Researcher: The target is a bacterial aldehyde-activating protein: MATSQCSCGKLKLTLPADPEMVVVCHCIACQRRTGSAFGVGAFYRRDAVTVLGSAKEFSRLADSGGVVRSYFCTECGSTVYWLAERLPSMIAIAAGTILGYPKSRIADKSVFECTSWDWIEVDARERFSEGAVR

The starting minibinder is: QNSDFEDALFEAAEDLLAEDARRSPDGSSSRARRRIRRRIERVRRRYGGGMSLRNAIFLILIPDLF

Folding the sequences together gives this model.
């Protein structure tokens, strides 16, 4: 078992040592959401993860019409996990919040590389220039 | 054997197709279902026509993942 937590430690999760899927997204929305070059989601079965402590919910509507609910710590502002209505059996963890993330575990997929920064190169099993073509 | 993540993606795609079918007045493909199928086909063509259905569904659902 591994642990994830917000910056201040008041919101904590227990989770399996290895995620089902790790995705790096370079799209503009993920850059804005994280204030970083890309976002990284680690996906687990929802029933394998336990949440301890309090989080505040922020929700948005995705293109599919499904709702995505993000959860952040009100004491430090860290978003730790999110739940996609379209994938109710899964939970996504902001990978940087995982204590002792297995350093040799490369991303399974890197998406929206068309908007990646020139100095960023991510090791991933599969790479995609875009997500879905609109 | 599919991973739990891939199973969840496949279920999400099936749910989207079922929703759009129920909305169609004649029970045929709805406009939204045709749009989803066209998006899947465009994604598969862009990546060489050999892309798996699971990866095509994954790419379409990326906005729901973040």
């Amino acid at each position: 078992m591994a642990t994830s937590q917000c910056s201040c430690g008041k919101l904590k999760l227990t989770l399996p040592a290895d995620p089902e899927m790790v995705v790096v997204c370079h799209c503009i929305a993920c850059q804005r959401r994280t204030g970083s070059a890309f976002g990284v989601g680690a996906f687990y079965r929802r029933d394998a993860v336990t949440v301890l402590g309090s989080a505040k919910e922020f929700s948005r509507l995705a293109d599919s019409g499904g709702v995505v609910r993000s959860y952040f710590c009100t004491e430090c502002g860290s978003t730790v996990y999110w739940l996609a209505e379209r994938l109710p059996s899964m939970i996504a963890i902001a990978a940087g919040t995982i204590l002792g993330y297995p350093k040799s575990r490369i991303a399974d997929k890197s998406v929206f590389e068309c908007t990646s920064w020139d100095w960023i190169e991510v090791d991933a099993r599969e790479r995609f220039s875009e997500g879905a073509v609109r | 054997q599919n991973s739990d993540f891939e199973d969840a993606l496949f279920e999400a795609a099936e749910d989207l197709l079922a929703e759009d079918a129920r909305r169609s007045p004649d029970g045929s493909s709805s406009r939204a279902r045709r749009r989803i199928r066209r998006r899947i086909e465009r994604v598969r063509r862009r990546y060489g026509g050999g892309m798996s259905l699971r990866n095509a569904i994954f790419l379409i659902l990326i906005p729901d993942l973040f």

Modeller: Every structure and outcome here is a computed prediction, untested by experiment.

Researcher: The binder's Leu16 rests on target Arg86, and its Phe58 on target Val23, Lys109 and Val111. What happens to binding with L16E and F58Y?

Modeller: It likely drops sharply, so the start remains the reference. No reliable pose emerges, but both replacements add polarity where nonpolar packing may be needed.

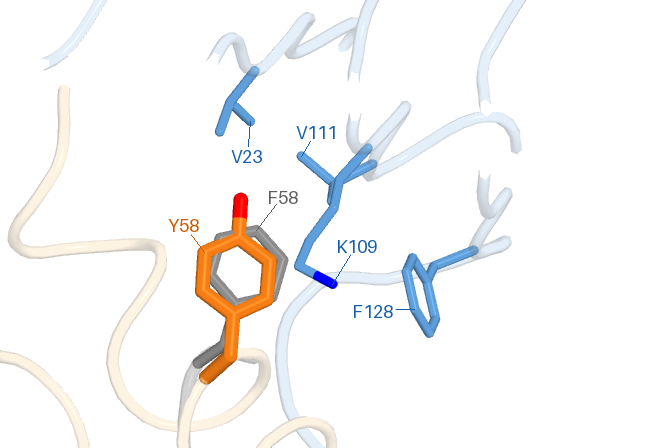
F58Y is shown with the old side chain gray, the new orange, and target Val23, Lys109 and Val111 blue. In every panel, a dashed line is a polar contact in that particular model; the text counts only contacts that most of the models share.

Researcher: Binder Asp64 touches target Ala62 and Arg86 and hydrogen-bonds to Ser64, while binder Leu65 meets target Phe43 and Leu87. Can you tell me whether D64L with L65N improves affinity?

Modeller: No, predicted affinity falls steeply. The placement is uncertain, though reversing these neighbours' polar and nonpolar characters probably mismatches the surface.

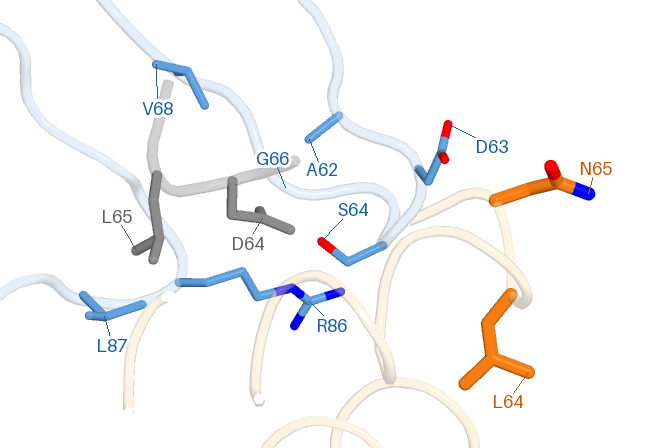
D64L and L65N appear with target Ala62, Ser64, Arg86 and Leu87.

Researcher: Binder Val43 lies against target Ala132. Does V43Y, with D64V at the position that bonds to target Ser64, improve complementarity?

Modeller: No, modelled binding is far worse, with no dependable structure. Valine cannot make aspartate's side-chain hydrogen bond, and tyrosine may be too bulky.

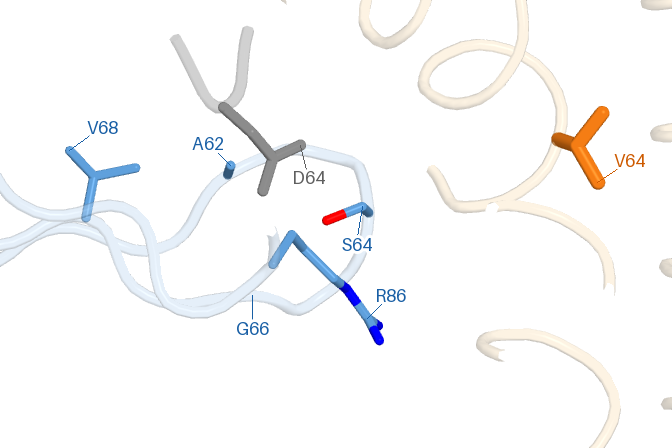
D64V appears with target Ala62, Ser64 and Arg86.

Researcher: Binder Asn55 hydrogen-bonds to target Lys109 and Glu126. Binder Phe66 nestles among target Val23, Cys25, Cys30, Val40, Gly41 and Trp82. What do N55K and F66Q do to affinity?

Modeller: They are predicted to reduce it. The new contacts are unclear, but lysine could repel target Lys109, and glutamine gives up aromatic packing.

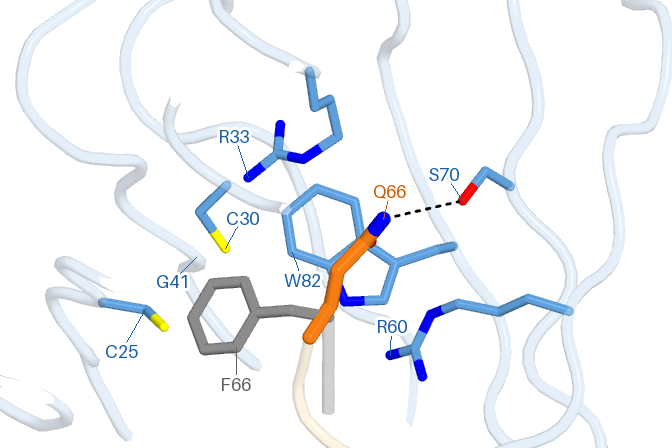
F66Q is drawn with target Cys25, Cys30 and Trp82.

Researcher: Binder Tyr47 touches target Phe128 and hydrogen-bonds to the Glu130 backbone. Would Y47N, paired with F66Q, hurt the grip?

Modeller: No, predicted binding holds about steady, and the reference stays. Binder Asn47 only grazes the target, and Gln66 keeps just target Cys30. The contacts don't explain why these losses are tolerated.

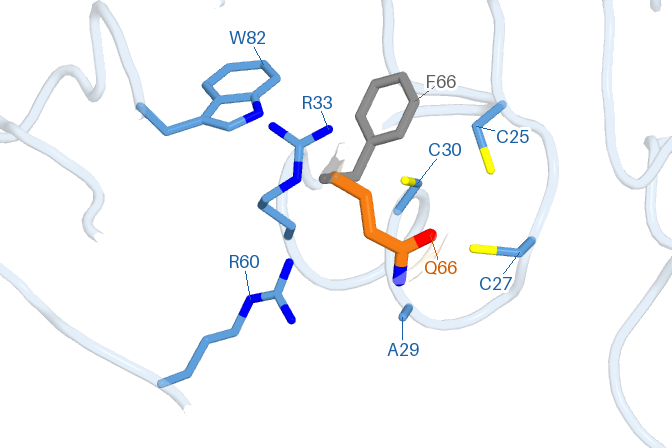
F66Q appears with target Cys30, Arg33 and Trp82.

Researcher: Following V43A beside target Ala132 and F66P in the target's Trp82 pocket, how does the candidate compare with the reference?

Modeller: It is expected to bind far worse. Its position is unresolved, but both side chains shrink, and proline may distort the binder's tail.

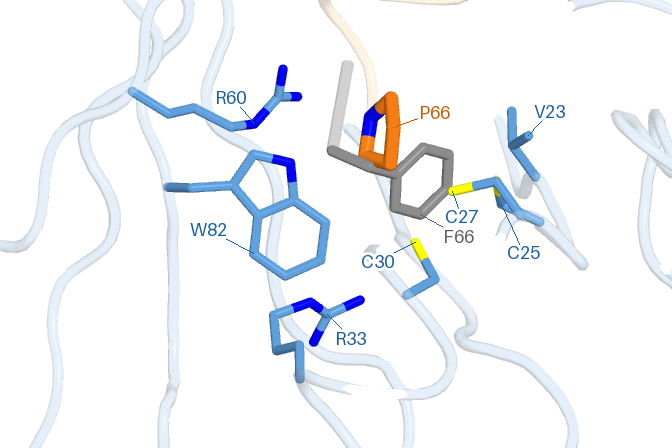
F66P is shown with target Val23, Cys30, Arg60 and Trp82.

Researcher: Binder Asp4 forms a salt bridge with target Arg45 but lies near Glu20, and binder Leu61 brushes target Ser64. What happens to binding with D4A and L61F?

Modeller: It likely goes up, and this becomes the reference. Ala4 contacts target Glu20 and Arg45, Phe61 covers target Ser64 and Arg86, and binder Arg42 reaches target Val133 and Arg134. Relieved charge repulsion, added packing or both could be responsible.

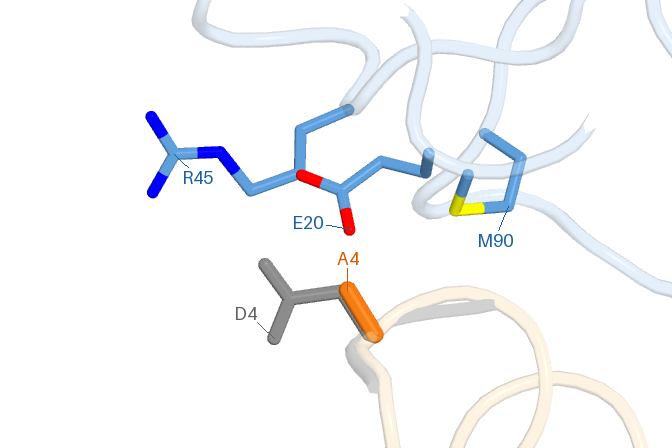
D4A appears with target Glu20 and Arg45.

Researcher: Binder Phe5 sits against target Met21, Phe43 and Met90. Can you say whether F5H, with Y47W beside target Phe128, improves affinity?

Modeller: No, computed affinity drops greatly, leaving no trustworthy pose. Histidine probably suits that hydrophobic patch less well, and tryptophan may crowd its site.

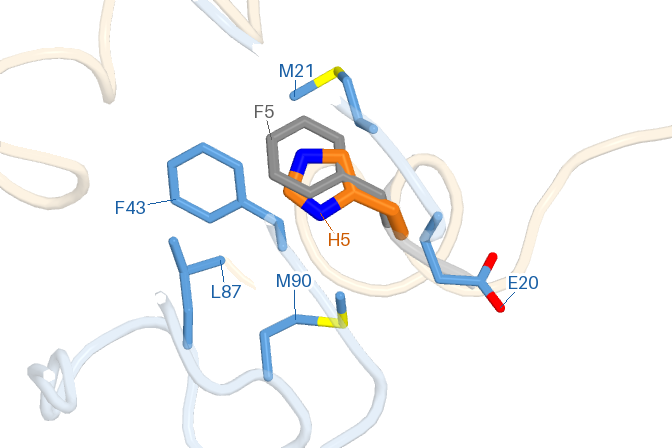
F5H is drawn with target Met21, Phe43 and Met90.

Researcher: Binder Leu9 touches target Leu87, and binder Tyr47 now bonds to the target backbone at Ser129 and Glu130. Do L9Y and Y47F improve complementarity?

Modeller: No, predicted binding worsens greatly. Without a settled structure, crowding at position 9 and loss of the hydroxyl at 47 are only possible causes.

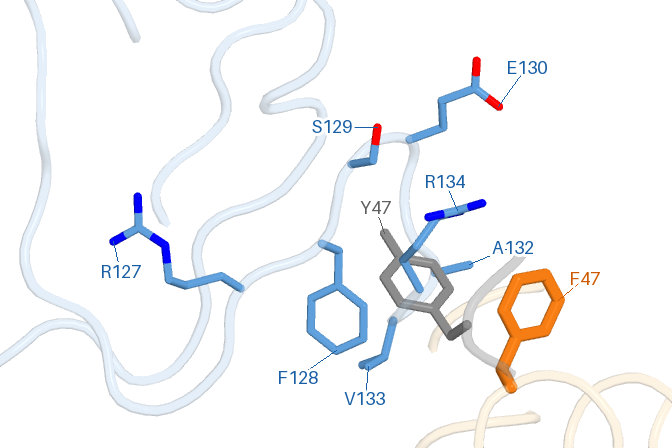
Y47F appears with target Phe128, Ser129 and Glu130.

Researcher: What does Y47N at that same site do to affinity alongside L65M, where leucine meets target Phe43 and Leu87?

Modeller: The pair reduces predicted affinity. Asn47 keeps the backbone bonds and Met65 adds target Ala84 and Ala92, but binder Ala8 loses target Leu87 and binder Arg42 loses target Arg134. The longer, more flexible methionine may shift the fit.

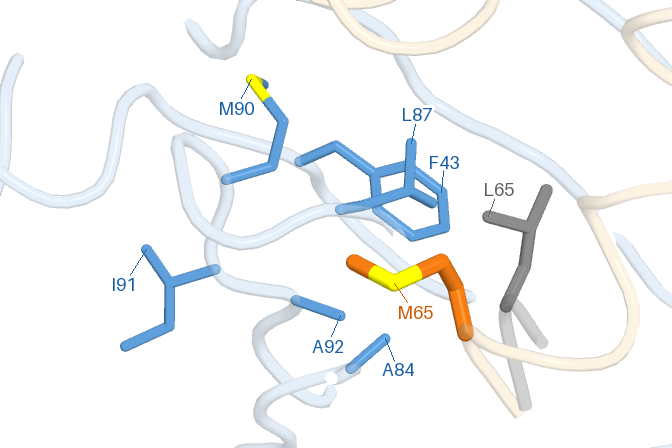
L65M is shown with target Phe43, Ala84, Leu87 and Ala92.

Researcher: Would L9F next to target Leu87, with F66A in the target's Trp82 pocket, hurt the grip?

Modeller: Yes, it is predicted to weaken severely. The geometry is doubtful, but alanine could leave the pocket empty, and a ring may not fit at position 9.

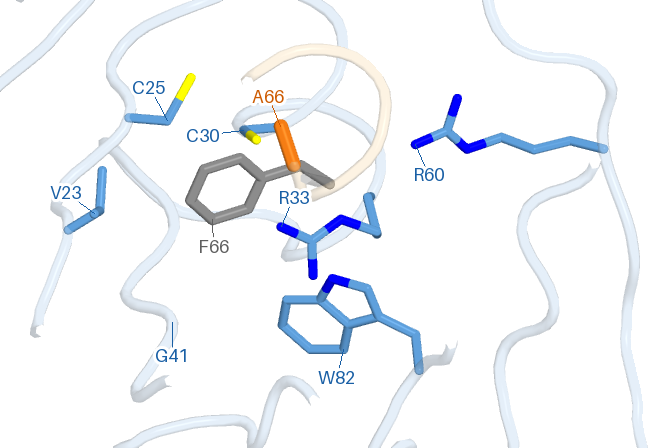
F66A appears with target Val23, Cys25 and Trp82.

Researcher: Binder Arg39 forms a salt bridge with target Asp63, and binder Ile60 skims target Ala132. Following R39W and I60H, how does binding compare?

Modeller: It is predicted to be comparable, so neither is kept. Trp39 finds no lasting partner, His60 still skims the target, and binder Arg42 loses its contacts. The salt bridge seems dispensable.

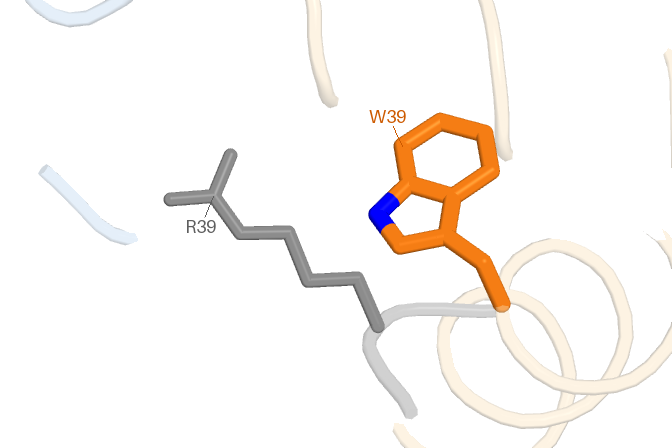
R39W is shown with no target residue close enough to draw.

Researcher: What happens with N55W and D64H, where asparagine bonds to target Lys109 and Glu126, and aspartate to target Ser64?

Modeller: Binding likely goes far down. No clear arrangement emerges, but bulky rings probably disrupt hydrogen bonds suited to short polar side chains.

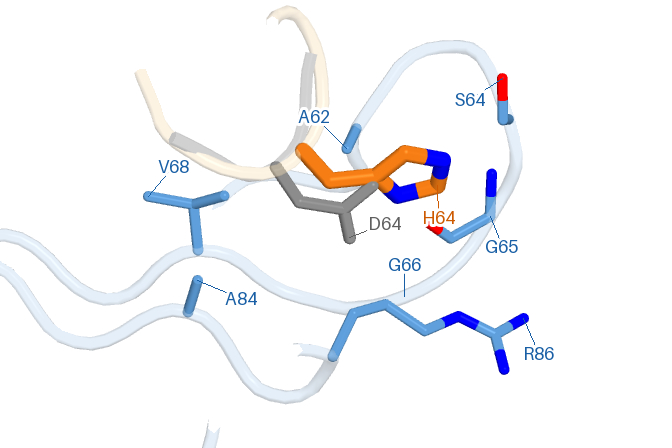
D64H appears with target Ala62, Ser64 and Arg86.

Researcher: Binder Ile36 in the second helix and Gly50 in the following loop make no consistent target contact. Can you tell me whether I36F with G50N improves affinity?

Modeller: Yes, predicted affinity improves greatly, making this the reference. Neither new residue engages the target, though binder Ile60 settles onto target Ala132 and binder Phe66 gains target Arg33. The effect may be indirect, perhaps through a steadier fold.

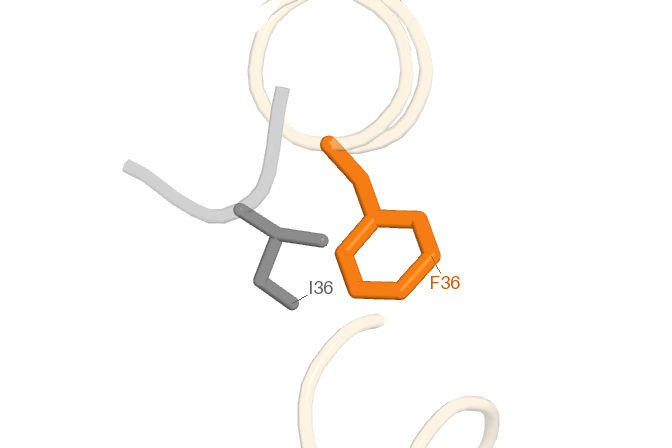
I36F is shown with no target residue in drawing range.

Researcher: Binder Leu17 has no regular target partner, while binder Tyr47 contacts target Phe128 and Glu130. Do L17I and Y47N improve complementarity?

Modeller: Modelled binding improves, and this becomes the reference. Neither new residue holds a target contact, so the interface offers no clear explanation.

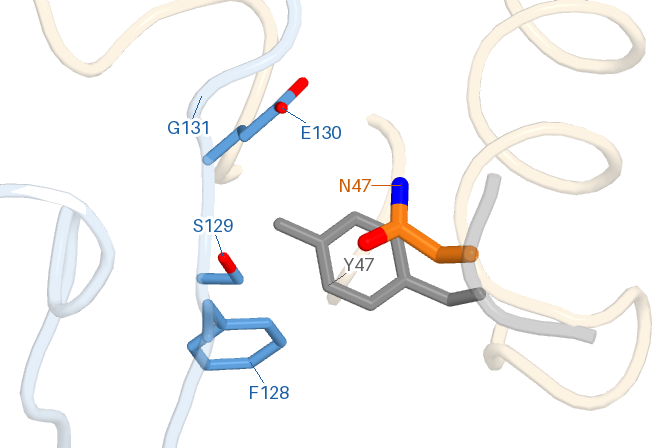
Y47N is drawn with target Phe128, Ser129 and Glu130.

Researcher: Binder Arg46 forms a salt bridge with target Glu130. What does R46Y do to affinity alongside F5H, on the target patch of Met21, Phe43 and Met90?

Modeller: Together they reduce predicted affinity. His5 loses target Phe43, and Tyr46 trades the salt bridge for contact with target Val133. Either loss could matter.

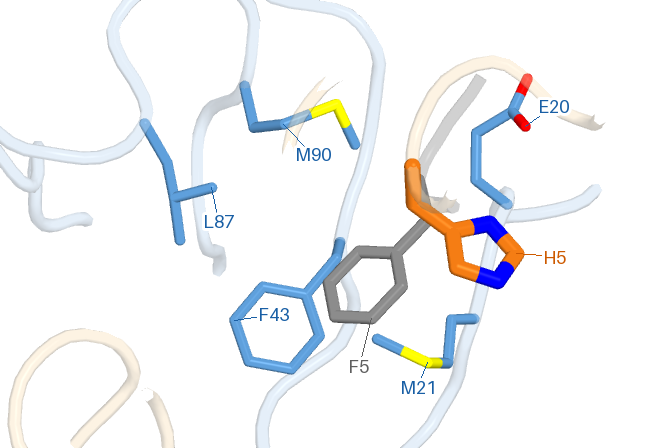
F5H appears with target Met21, Phe43 and Met90.

Researcher: Binder Ala8 fits against target Leu87 and Met90, and binder Ile60 against target Ala132. Would A8V with I60V hurt the grip?

Modeller: Yes, binding is expected to weaken. Val8 keeps its partners, but Val60 scarcely reaches target Ala132, and binder Ala4 loses its contacts. A branched residue at 8 may nudge the first helix outward.

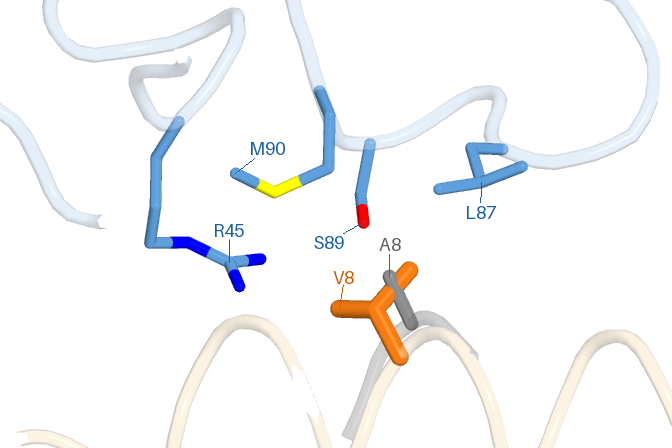
A8V is shown with target Leu87 and Met90.

Researcher: Binder Ala12 lightly touches target Arg86 and Leu87, and binder Phe66 fills the target's Trp82 pocket. Following A12Y and F66D, how does the candidate compare?

Modeller: It is predicted to bind far worse than the reference. Tyr12 packs more fully and bonds to target Ser64, but Asp66 retains only target Cys30 and the backbone bond to Arg60. A charge in that largely hydrophobic pocket is probably costly.

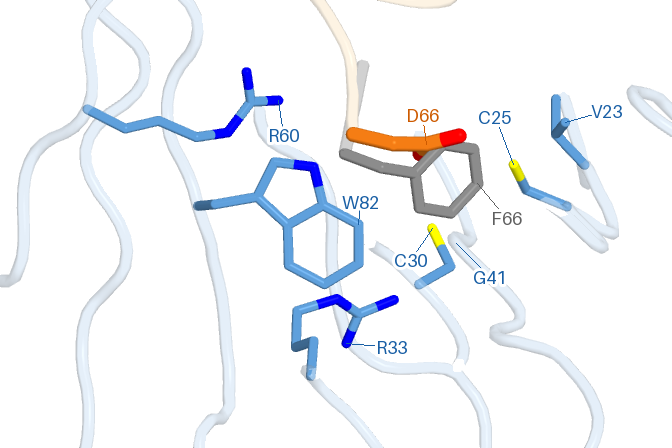
F66D appears with target Cys30, Arg60 and Trp82.

Researcher: Which candidate ranks best overall?

Modeller: The one carrying D4A, L17I, I36F, Y47N, G50N and L61F, predicted to bind far better than the start: QNSAFEDALFEAAEDLIAEDARRSPDGSSSRARRRFRRRIERVRRRNGGNMSLRNAIFLIFIPDLF

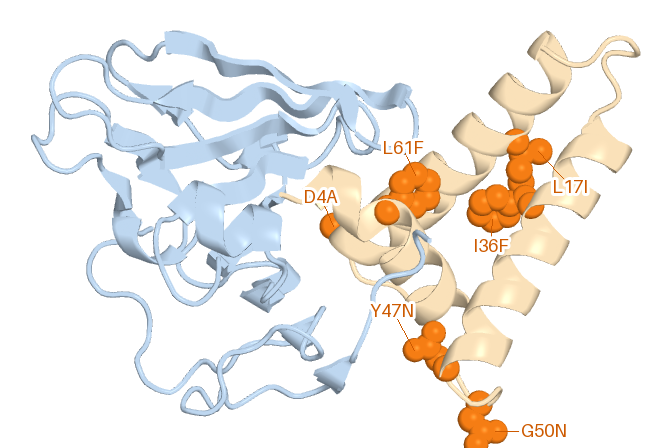
The final complex shows the target pale blue, the binder pale orange, and side chains that differ from the start as orange spheres.

Researcher: What does this target want from a binder?

Modeller: The predictions favor a hydrophobic third helix and tail, with binder Phe58 and Ile62 on target Val111, Leu59 on target Phe128, Phe61 on target Arg86, Leu65 on target Phe43, and Phe66 by target Trp82. Among these, short polar side chains at binder 55 and 64 supply hydrogen bonds. On the first helix, they favor a nonpolar ring at 5 and small residues at 4 and 8, with salt bridges from binder Glu19 to target Arg86 and, on the second helix, binder Arg46 to target Glu130. Positions off the interface also appear to matter.

Candidates fare poorly with rings at binder 9, histidine at 5, replacements at 55, 64 or 65, or alanine, proline or aspartate at 66, although glutamine there is tolerated alongside Y47N. Because the replacements come in pairs, each single-position preference remains an inference.